# Mutational analysis of a nanobody designed against the flagellar protein FlbD

Target, FlbD from Lachnospiraceae (possibly a single domain): MIMLTKLNDEKIILNCEQVEAVEFIPEAKVIMMNGKFYIVKESGEEIIEKTIEYNGKIRSYVNK

Starting binder, a 114-residue nanobody (VHH): DVQLQESGGGLVQAGGSLRLSCAASGSTDDIQMMGWWRQAPGKEREFVARIDSGGSTRLADSVKGRFTISIDSAENTLALQMNRLKPEDTAVYYCFAVGPRNYWGQGTQVTVSS

Co-folded model of the target and the binder:
């Protein structure tokens, strides 16, 4: 789960395991596997960093 | 689906002005952003400007202060006002719209002579 910010400053939390692709137009368009999409203020690097951080926390919990 | 039709391109002298228009039709309810990209010969497509559904705008640094993007809600048309045009603004200008899919117009040629 990662928190992102829409263009109108509304926060969303989305399941990063269900993200199909991110396109840049020029903002990031996050395309979900169910066909929904969100245009967000976060950069591609920020989205990647948040995804890595979340997955790292999950792995450290499972591995102790 | 969404159909985009550009108009207003042409030949203009350096320092001049042009106004591009883009009419959107079809399934427009889910469009969250519209804008303009351009492509000069031998170059990759370059972002120019966009406006979101709340009216917030963003322009590329190369056109900031010279170009203005707007939308006429009464006619459902996107406009790009281009002032103080330079030869480097010469390109095909594409209208684009962002919804469930990304939609592109066929482009309109803008040529700025020195």
């Amino acid at each position: 789960m990662i928190m992102l910010t829409k263009l109108n400053d509304e926060k969303i939390i989305l399941n990063c395991e269900q993200v199909e692709a991110v396109e840049f137009i020029p903002e990031a368009k996050v395309i979900m596997m169910n066909g929904k999409f969100y245009i967000v203020k976060e950069s591609g690097e920020e989205i990647i960093e948040k995804t890595i951080e979340y997955n790292g926390k999950i792995r450290s919990y499972v591995n102790k | 689906d969404v159909q985009l039709q550009e108009s207003g391109g042409g030949l203009v002298q350096a320092g001049g002005s042009l106004r591009l228009s883009c009419a959107a039709s079809g399934s427009t309810d889910d469009i969250q952003m519209m804008g303009w990209w351009r492509q000069a010969p031998g170059k990759e497509r370059e972002f120019v400007a966009r406006i979101d559904s709340g009216g917030s705008t963003r322009l590329a640094d190369s056109v900031k202060g010279r170009f203005t993007i707007s939308i006429d809600s009464a006619e459902n048309t996107l406009a790009l006002q281009m002032n103080r045009l330079k030869p480097e603004d010469t390109a095909v200008y594409y209208c684009f719209a962002v919804g469930p899919r990304n939609y592109w117009g066929q482009g309109t040629q803008v040529t700025v002579s020195s």

The site spans strands and adjoining loops of FlbD. Target residues Ile25, Pro26, Phe37 and Ile39 provide nonpolar surface, and Glu23, Glu27 and Lys29 provide charged groups. The starting binder meets them with Gln32 and Met33 of CDR1, Arg50 and Arg58 of CDR2, Val98, Gly99, Pro100 and Asn102 of CDR3, and framework residues Trp37 and Phe47. Numbering is sequential along each chain and follows no antibody scheme.

All structures and binding effects described here are computed in silico, and none is measured. Each trial mutates the working design, the best one so far, and is compared with it.

## Trial 1: Arg50Lys

Arg50Lys underperforms the starting design in silico and is dropped. In CDR2, Arg50 forms a salt bridge with target Glu27, whereas the lysine variant cannot be placed reliably on FlbD. Lysine keeps the positive charge, so the result suggests that the reach of arginine, or the hydrogen-bonding geometry of its flat guanidinium group, also matters.

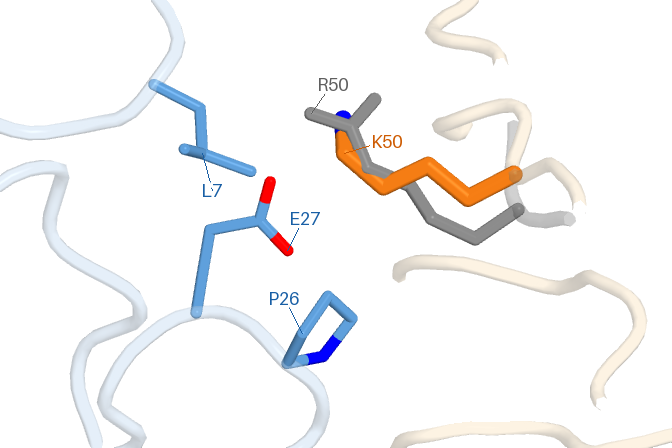
Binder mutation Arg50Lys, with the old side chain in gray, the new one in orange, and target Leu7, Pro26 and Glu27 in blue. Throughout, dashed lines are the polar contacts of just the one model drawn; the description keeps to bonds found in a majority of the models.

## Trial 2: Gly99Ala

Gly99Ala is predicted to be neutral, and the working design keeps glycine. This CDR3 residue hydrogen-bonds to target Lys29 through its backbone, and alanine does the same. The added methyl group appears to fit without contributing anything new.

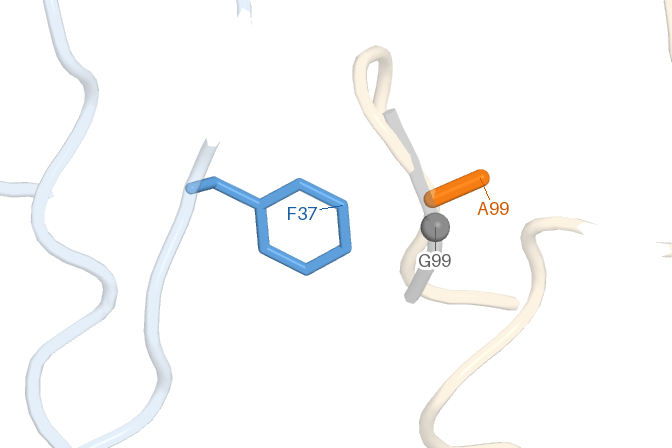
Gly99Ala in the binder, shown with target Phe37.

## Trial 3: Gln32Phe + Asp52Trp + Asn102Trp

Gln32Phe + Asp52Trp + Asn102Trp scores far below the working design and is discarded. Beforehand, binder Gln32 rests against target Phe37, Asp52 in CDR2 grazes target Leu7, and Asn102 hydrogen-bonds to target Glu23 and Lys29. With a new aromatic residue in each CDR, no dependable binding mode emerges. Placing tryptophan beside two charged groups in place of a small amide is a plausible cause, but the three mutations cannot be separated.

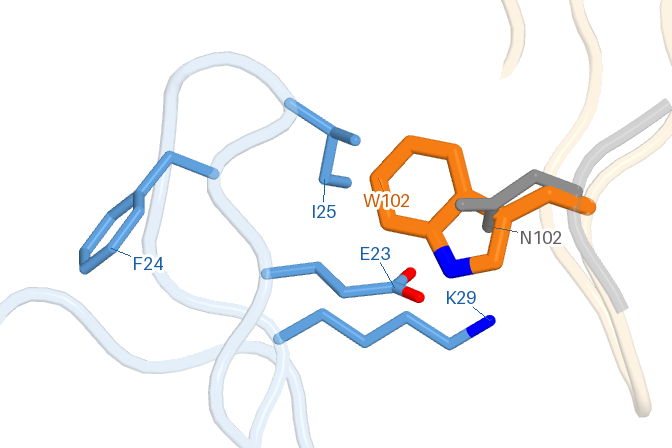
Asn102Trp with target Glu23, Phe24, Ile25 and Lys29, the variant overlaid on the earlier design's pose.

## Trial 4: Asn102Ser

Predicted affinity is lower with Asn102Ser, so asparagine stays. In CDR3, Asn102 links target Glu23 and Lys29, a role suited to an amide that can donate and accept hydrogen bonds at once. Serine is also polar but may be too short to serve both partners. The variant's placement is too uncertain to confirm this.

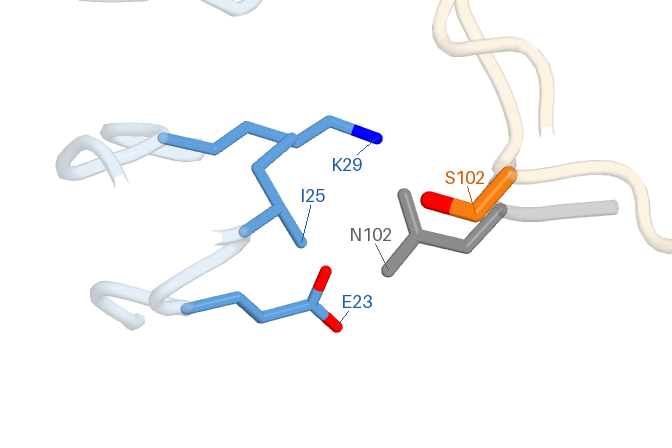
Binder mutation Asn102Ser beside target Glu23, Ile25 and Lys29.

## Trial 5: Asp30Glu

Asp30Glu scores about level with the working design and is not adopted. Both acidic side chains make only glancing contact with target Phe37. This CDR1 position seems too peripheral for an extra methylene group to matter.

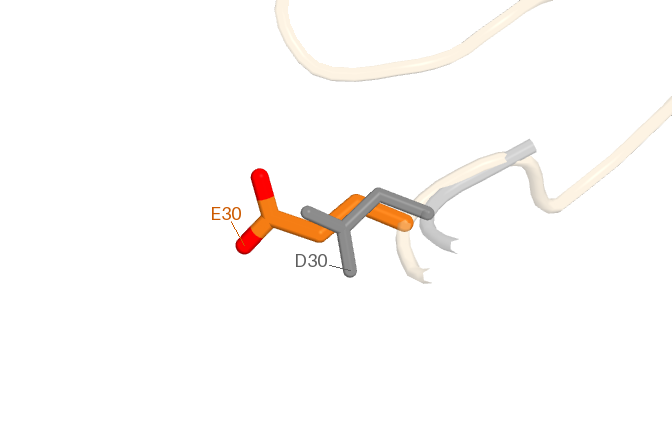
Asp30Glu in the binder, with no target residue near enough to be drawn.

## Trial 6: Met33Ala + Pro100Gly + Arg101Glu

Met33Ala + Pro100Gly + Arg101Glu is predicted to be deleterious and is set aside. In the working design, Met33 lies against target Ile25 and Ile39, Pro100 meets target Phe37, and Arg101 only brushes target Lys29. The variant has no well-defined bound arrangement. Alanine and glycine remove nonpolar surface, glycine may loosen CDR3, and glutamate reverses a charge in that loop. Any of these could contribute, and putting an acid near the target lysine does not rescue the combination.

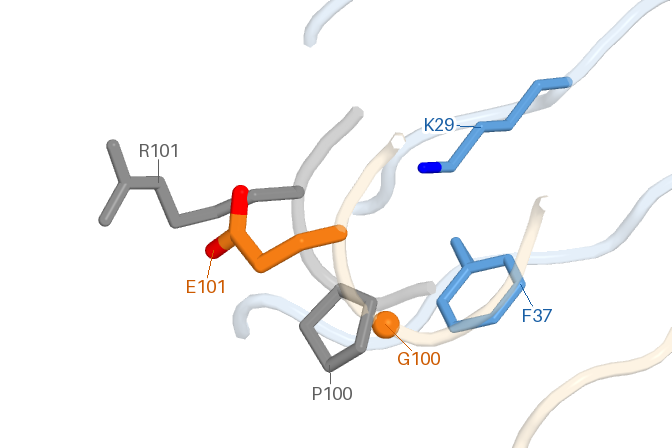
Binder mutations Pro100Gly + Arg101Glu with target Lys29 and Phe37.

## Trial 7: Arg50Leu

Arg50Leu scores below the working design, which retains arginine. Leucine cannot form the salt bridge to target Glu27, and the modelled complex becomes unreliable. Taken with the lysine result, this suggests that neither aliphatic bulk nor positive charge alone replaces the guanidinium group.

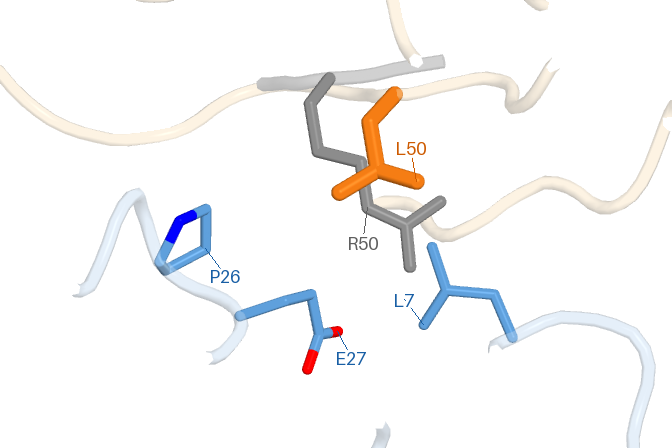
Arg50Leu in the binder, near target Leu7, Pro26 and Glu27.

## Trial 8: Asp52Gly + Val98Phe + Gly99Leu

With Asp52Gly + Val98Phe + Gly99Leu, predicted affinity is far lower, and none of the mutations is kept. Binder Asp52 has little contact with target Leu7 to lose, but Val98 nestles among target Ile25, Lys29 and Ile39, next to the backbone hydrogen bond from binder Gly99 to that lysine. Two larger neighbouring side chains may crowd this part of CDR3. The variant yields no trustworthy geometry in which to check that idea, and an effect of the new glycine is not excluded.

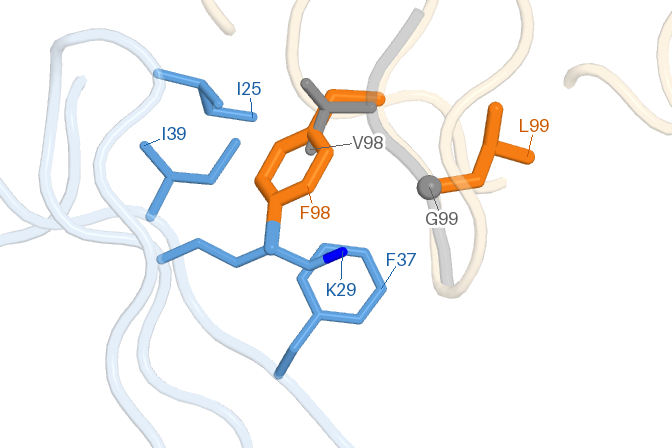
Binder mutations Val98Phe + Gly99Leu with target Ile25, Lys29, Phe37 and Ile39.

## Trial 9: Asn102Gln

Asn102Gln underperforms in silico and is not carried forward. Glutamine has the same amide that asparagine presents to target Glu23 and Lys29, one methylene farther out, yet the binder's position on the target becomes uncertain. Since both a shorter and a longer polar residue score lower, these hydrogen bonds probably depend on precise spacing.

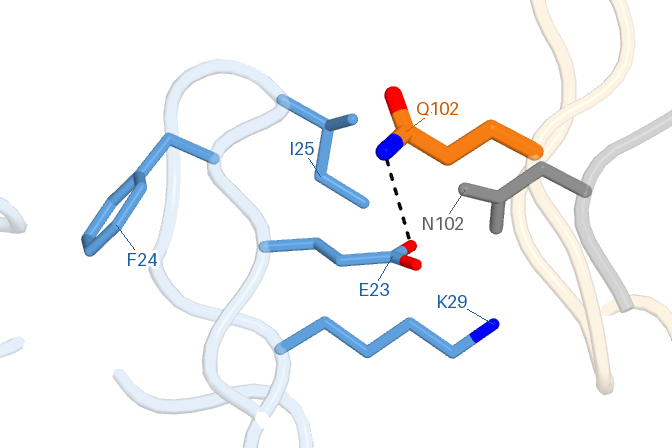
Asn102Gln in the binder, alongside target Glu23, Phe24, Ile25 and Lys29.

## Trial 10: Asp52Tyr

Asp52Tyr outperforms the starting design in silico, and the variant becomes the working design. Where aspartate scarcely reaches target Leu7, tyrosine lies against target Leu7, Asn8 and Ile39. Its broad ring probably fills unused space between a target loop and strand, and the mutation also removes a charge from beside nonpolar side chains. Binder Arg58 loses its contact with target Pro26, a loss that the gain apparently outweighs.

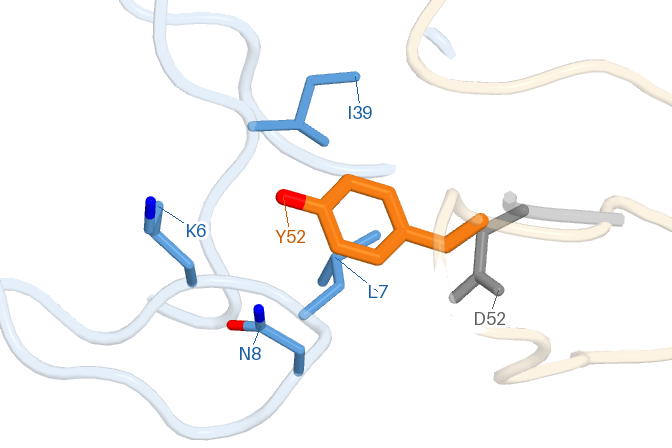
Binder mutation Asp52Tyr with target Lys6, Leu7, Asn8 and Ile39.

## Trial 11: Asp30Ser + Gly99Glu + Asn102Val

Asp30Ser + Gly99Glu + Asn102Val is predicted to be strongly deleterious, leaving the Tyr52 working design unchanged. Binder Asp30 is marginal to the interface, but Gly99 and Asn102 both hydrogen-bond to target Lys29, and Asn102 also engages target Glu23. No credible complex is obtained for the variant. A valine side chain cannot form hydrogen bonds, which fits the earlier sensitivity of position 102, although the bulk and charge of Glu99 or the change at position 30 may add to the loss.

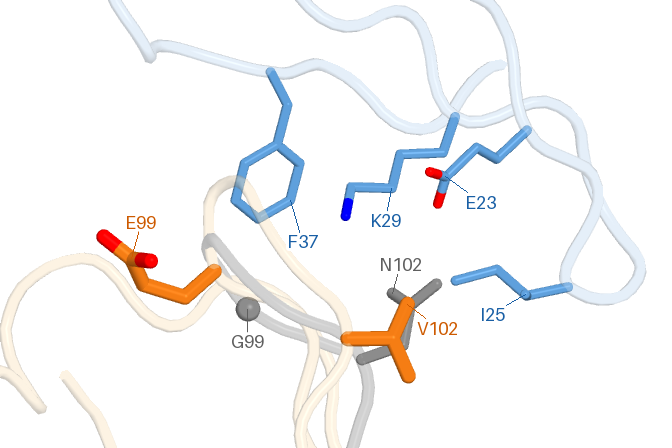
Binder mutations Gly99Glu + Asn102Val with target Glu23, Ile25, Lys29 and Phe37.

## Trial 12: Gly99Ala

Gly99Ala, now alongside Tyr52, leaves predicted affinity essentially unchanged and is not retained. The backbone hydrogen bond to target Lys29 again persists, as expected of an interaction that does not use the binder's side chain.

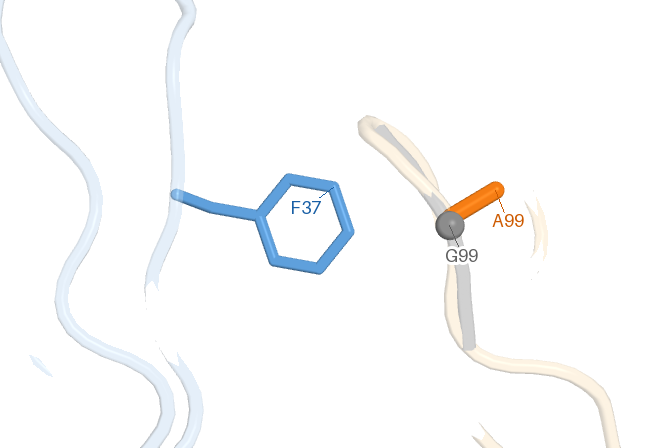
Binder mutation Gly99Ala near target Phe37.

## Trial 13: Tyr52Ile

Tyr52Ile scores below the working design, so tyrosine remains. Isoleucine keeps the contact with target Leu7 but gives up those with Asn8 and Ile39. Binder Arg58 returns to target Pro26 without making up the difference. Hydrophobicity alone therefore seems insufficient at position 52, where the longer aromatic side chain covers surface that isoleucine misses.

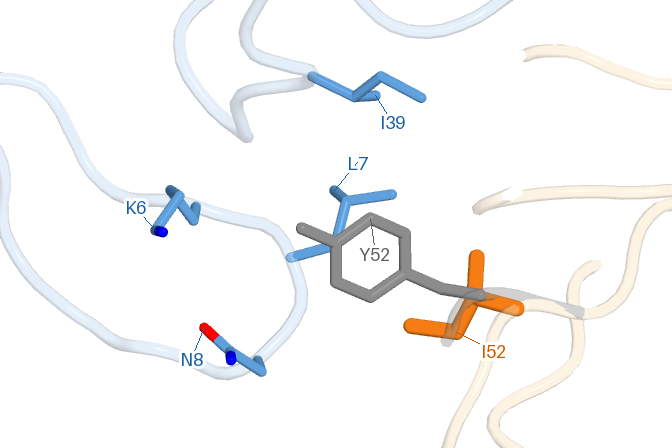
Tyr52Ile in the binder, shown with target Lys6, Leu7, Asn8 and Ile39.

## Trial 14: Met33Phe + Tyr52Pro + Arg101Asn

Met33Phe + Tyr52Pro + Arg101Asn underperforms by a wide margin in silico and is rejected. The variant cannot be positioned with confidence, so only the earlier contacts offer clues. Proline removes the ring that covers target Leu7, Asn8 and Ile39 and may distort CDR2. Phenylalanine may fit target Ile25 and Ile39 less easily than flexible methionine does. Binder Arg101 has only slight contact with target Lys29, but the share of each mutation is unresolved.

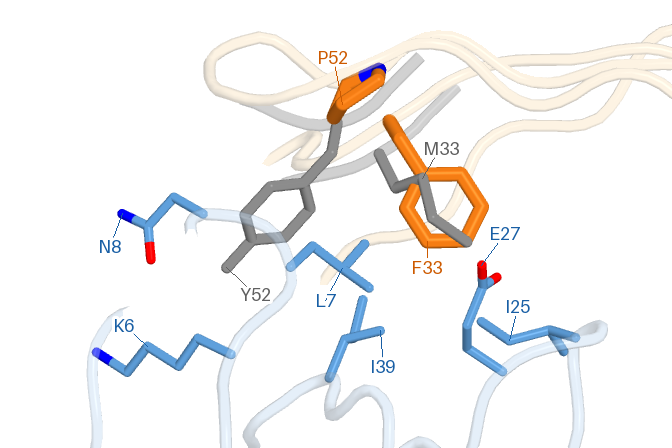
Binder mutations Met33Phe + Tyr52Pro with target Lys6, Leu7, Asn8, Ile25, Glu27 and Ile39.

## Trial 15: Phe96Ile + Gly99Ala + Pro100Leu

Predicted affinity is higher with Phe96Ile + Gly99Ala + Pro100Leu, and all three CDR3 mutations enter the working design. Binder Ile96 sits against target Ile25, which phenylalanine hardly reaches. Leu100 preserves the proline's backbone hydrogen bond to target Lys29 and its contact with target Phe37, and extends to target Gly35. Ala99 keeps its own backbone bond to the same lysine. Elsewhere, binder Gln32 gains a hydrogen bond to the backbone of target Phe37.

Closer nonpolar packing around an intact polar core is a likely explanation. Gly99Ala is neutral alone, which points toward positions 96 and 100, but neither is tested separately and the mutations may act together.

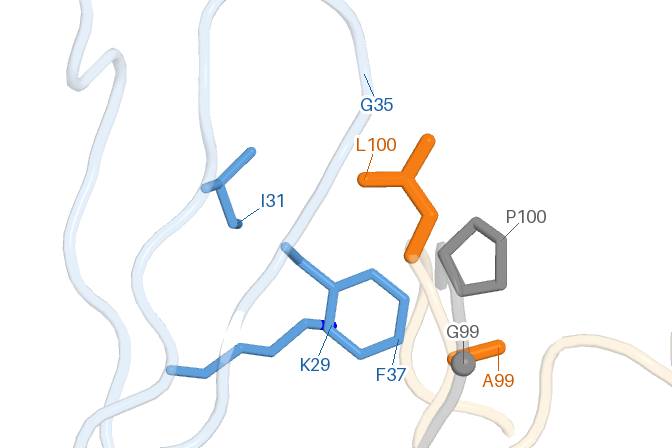
Binder mutations Gly99Ala + Pro100Leu with target Lys29, Ile31, Gly35 and Phe37.

## Trial 16: Val98Phe

Val98Phe is predicted to be deleterious, and valine is kept. Valine touches target Ile25, Lys29 and Ile39, whereas the larger phenylalanine retains only Ile25. The ring probably cannot fit the space that suits a compact, branched side chain. Binder Arg58 regains contact with target Pro26, again without compensating.

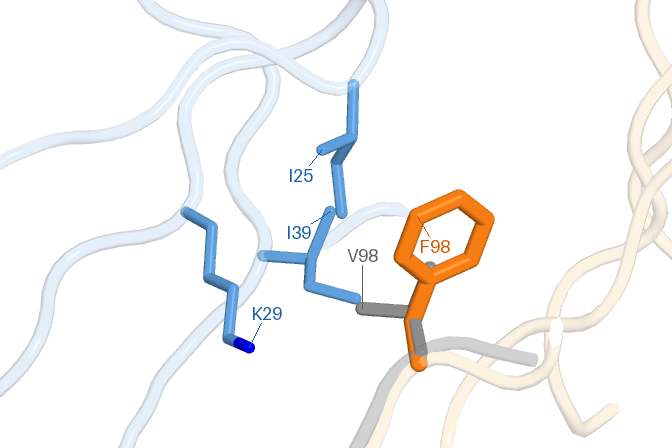
Val98Phe in the binder, beside target Ile25, Lys29 and Ile39.

## Trial 17: Arg50Lys

Arg50Lys, applied to the current working design, scores far below it and is discarded. As in the first trial, replacing the arginine that pairs with target Glu27 leaves no reliable bound structure. The packing gained in CDR2 and CDR3 does not appear to make that arginine dispensable.

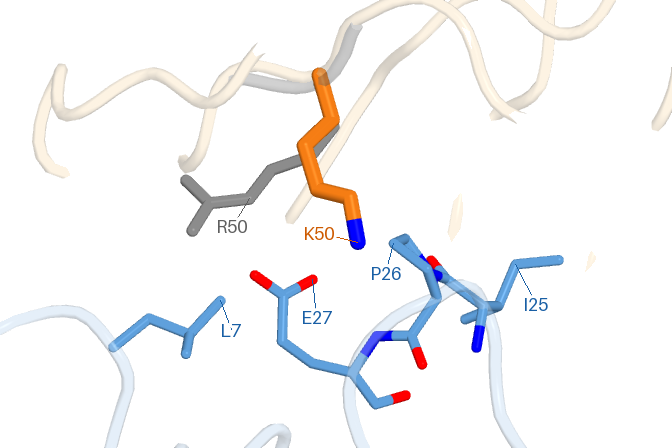
Arg50Lys with target Leu7, Ile25, Pro26 and Glu27, the variant overlaid on the earlier design's pose.

## The resulting design

The best design overall comes from trial 15 and carries Asp52Tyr + Phe96Ile + Gly99Ala + Pro100Leu. It scores far above the starting nanobody in silico. Its interface is predicted with moderate confidence, and whether it really binds is unknown.

Final binder sequence: DVQLQESGGGLVQAGGSLRLSCAASGSTDDIQMMGWWRQAPGKEREFVARIYSGGSTRLADSVKGRFTISIDSAENTLALQMNRLKPEDTAVYYCIAVALRNYWGQGTQVTVSS

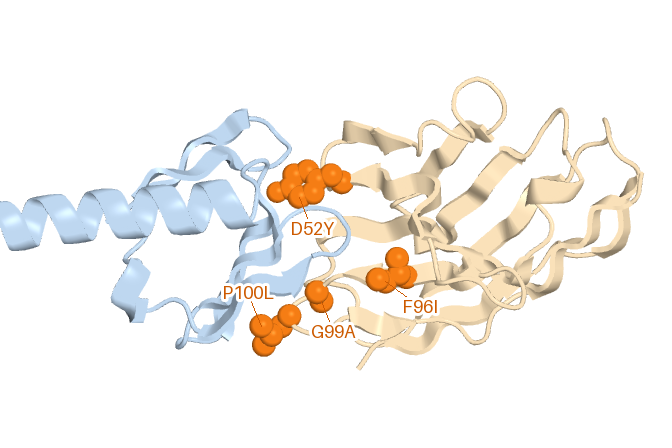
The whole final complex, with FlbD in pale blue, the nanobody in pale orange, and side chains that differ from the start as orange spheres.

## What FlbD favors in a binder

The predictions favor two closely specified polar anchors on the binder: Arg50 opposite target Glu27, and Asn102 between target Glu23 and Lys29. Binder Arg58 adds a salt bridge to the same Glu27, and the backbone at positions 99 and 100 also holds target Lys29. Glycine and alanine serve about equally at 99.

Around these anchors, they favor side chains shaped to the local surface. Binder position 52 benefits from a tyrosine spanning target Leu7, Asn8 and Ile39, while position 98 suits a compact valine. Aliphatic Ile96 against target Ile25 and Leu100 against target Gly35 and Phe37 are favored as a set with Ala99. Binder Met33, Trp37, Phe47 and Trp104 complete the cover over target Ile25, Pro26 and Ile39, and binder Gln32 engages target Phe37, although no trial isolates their contributions.

The predictions argue against replacing either anchor, even conservatively, against exchanging Tyr52 for a shorter side chain, and against an aromatic ring at 98. Added bulk appears useful where it reaches uncovered target surface, and costly where the existing residue already fits closely.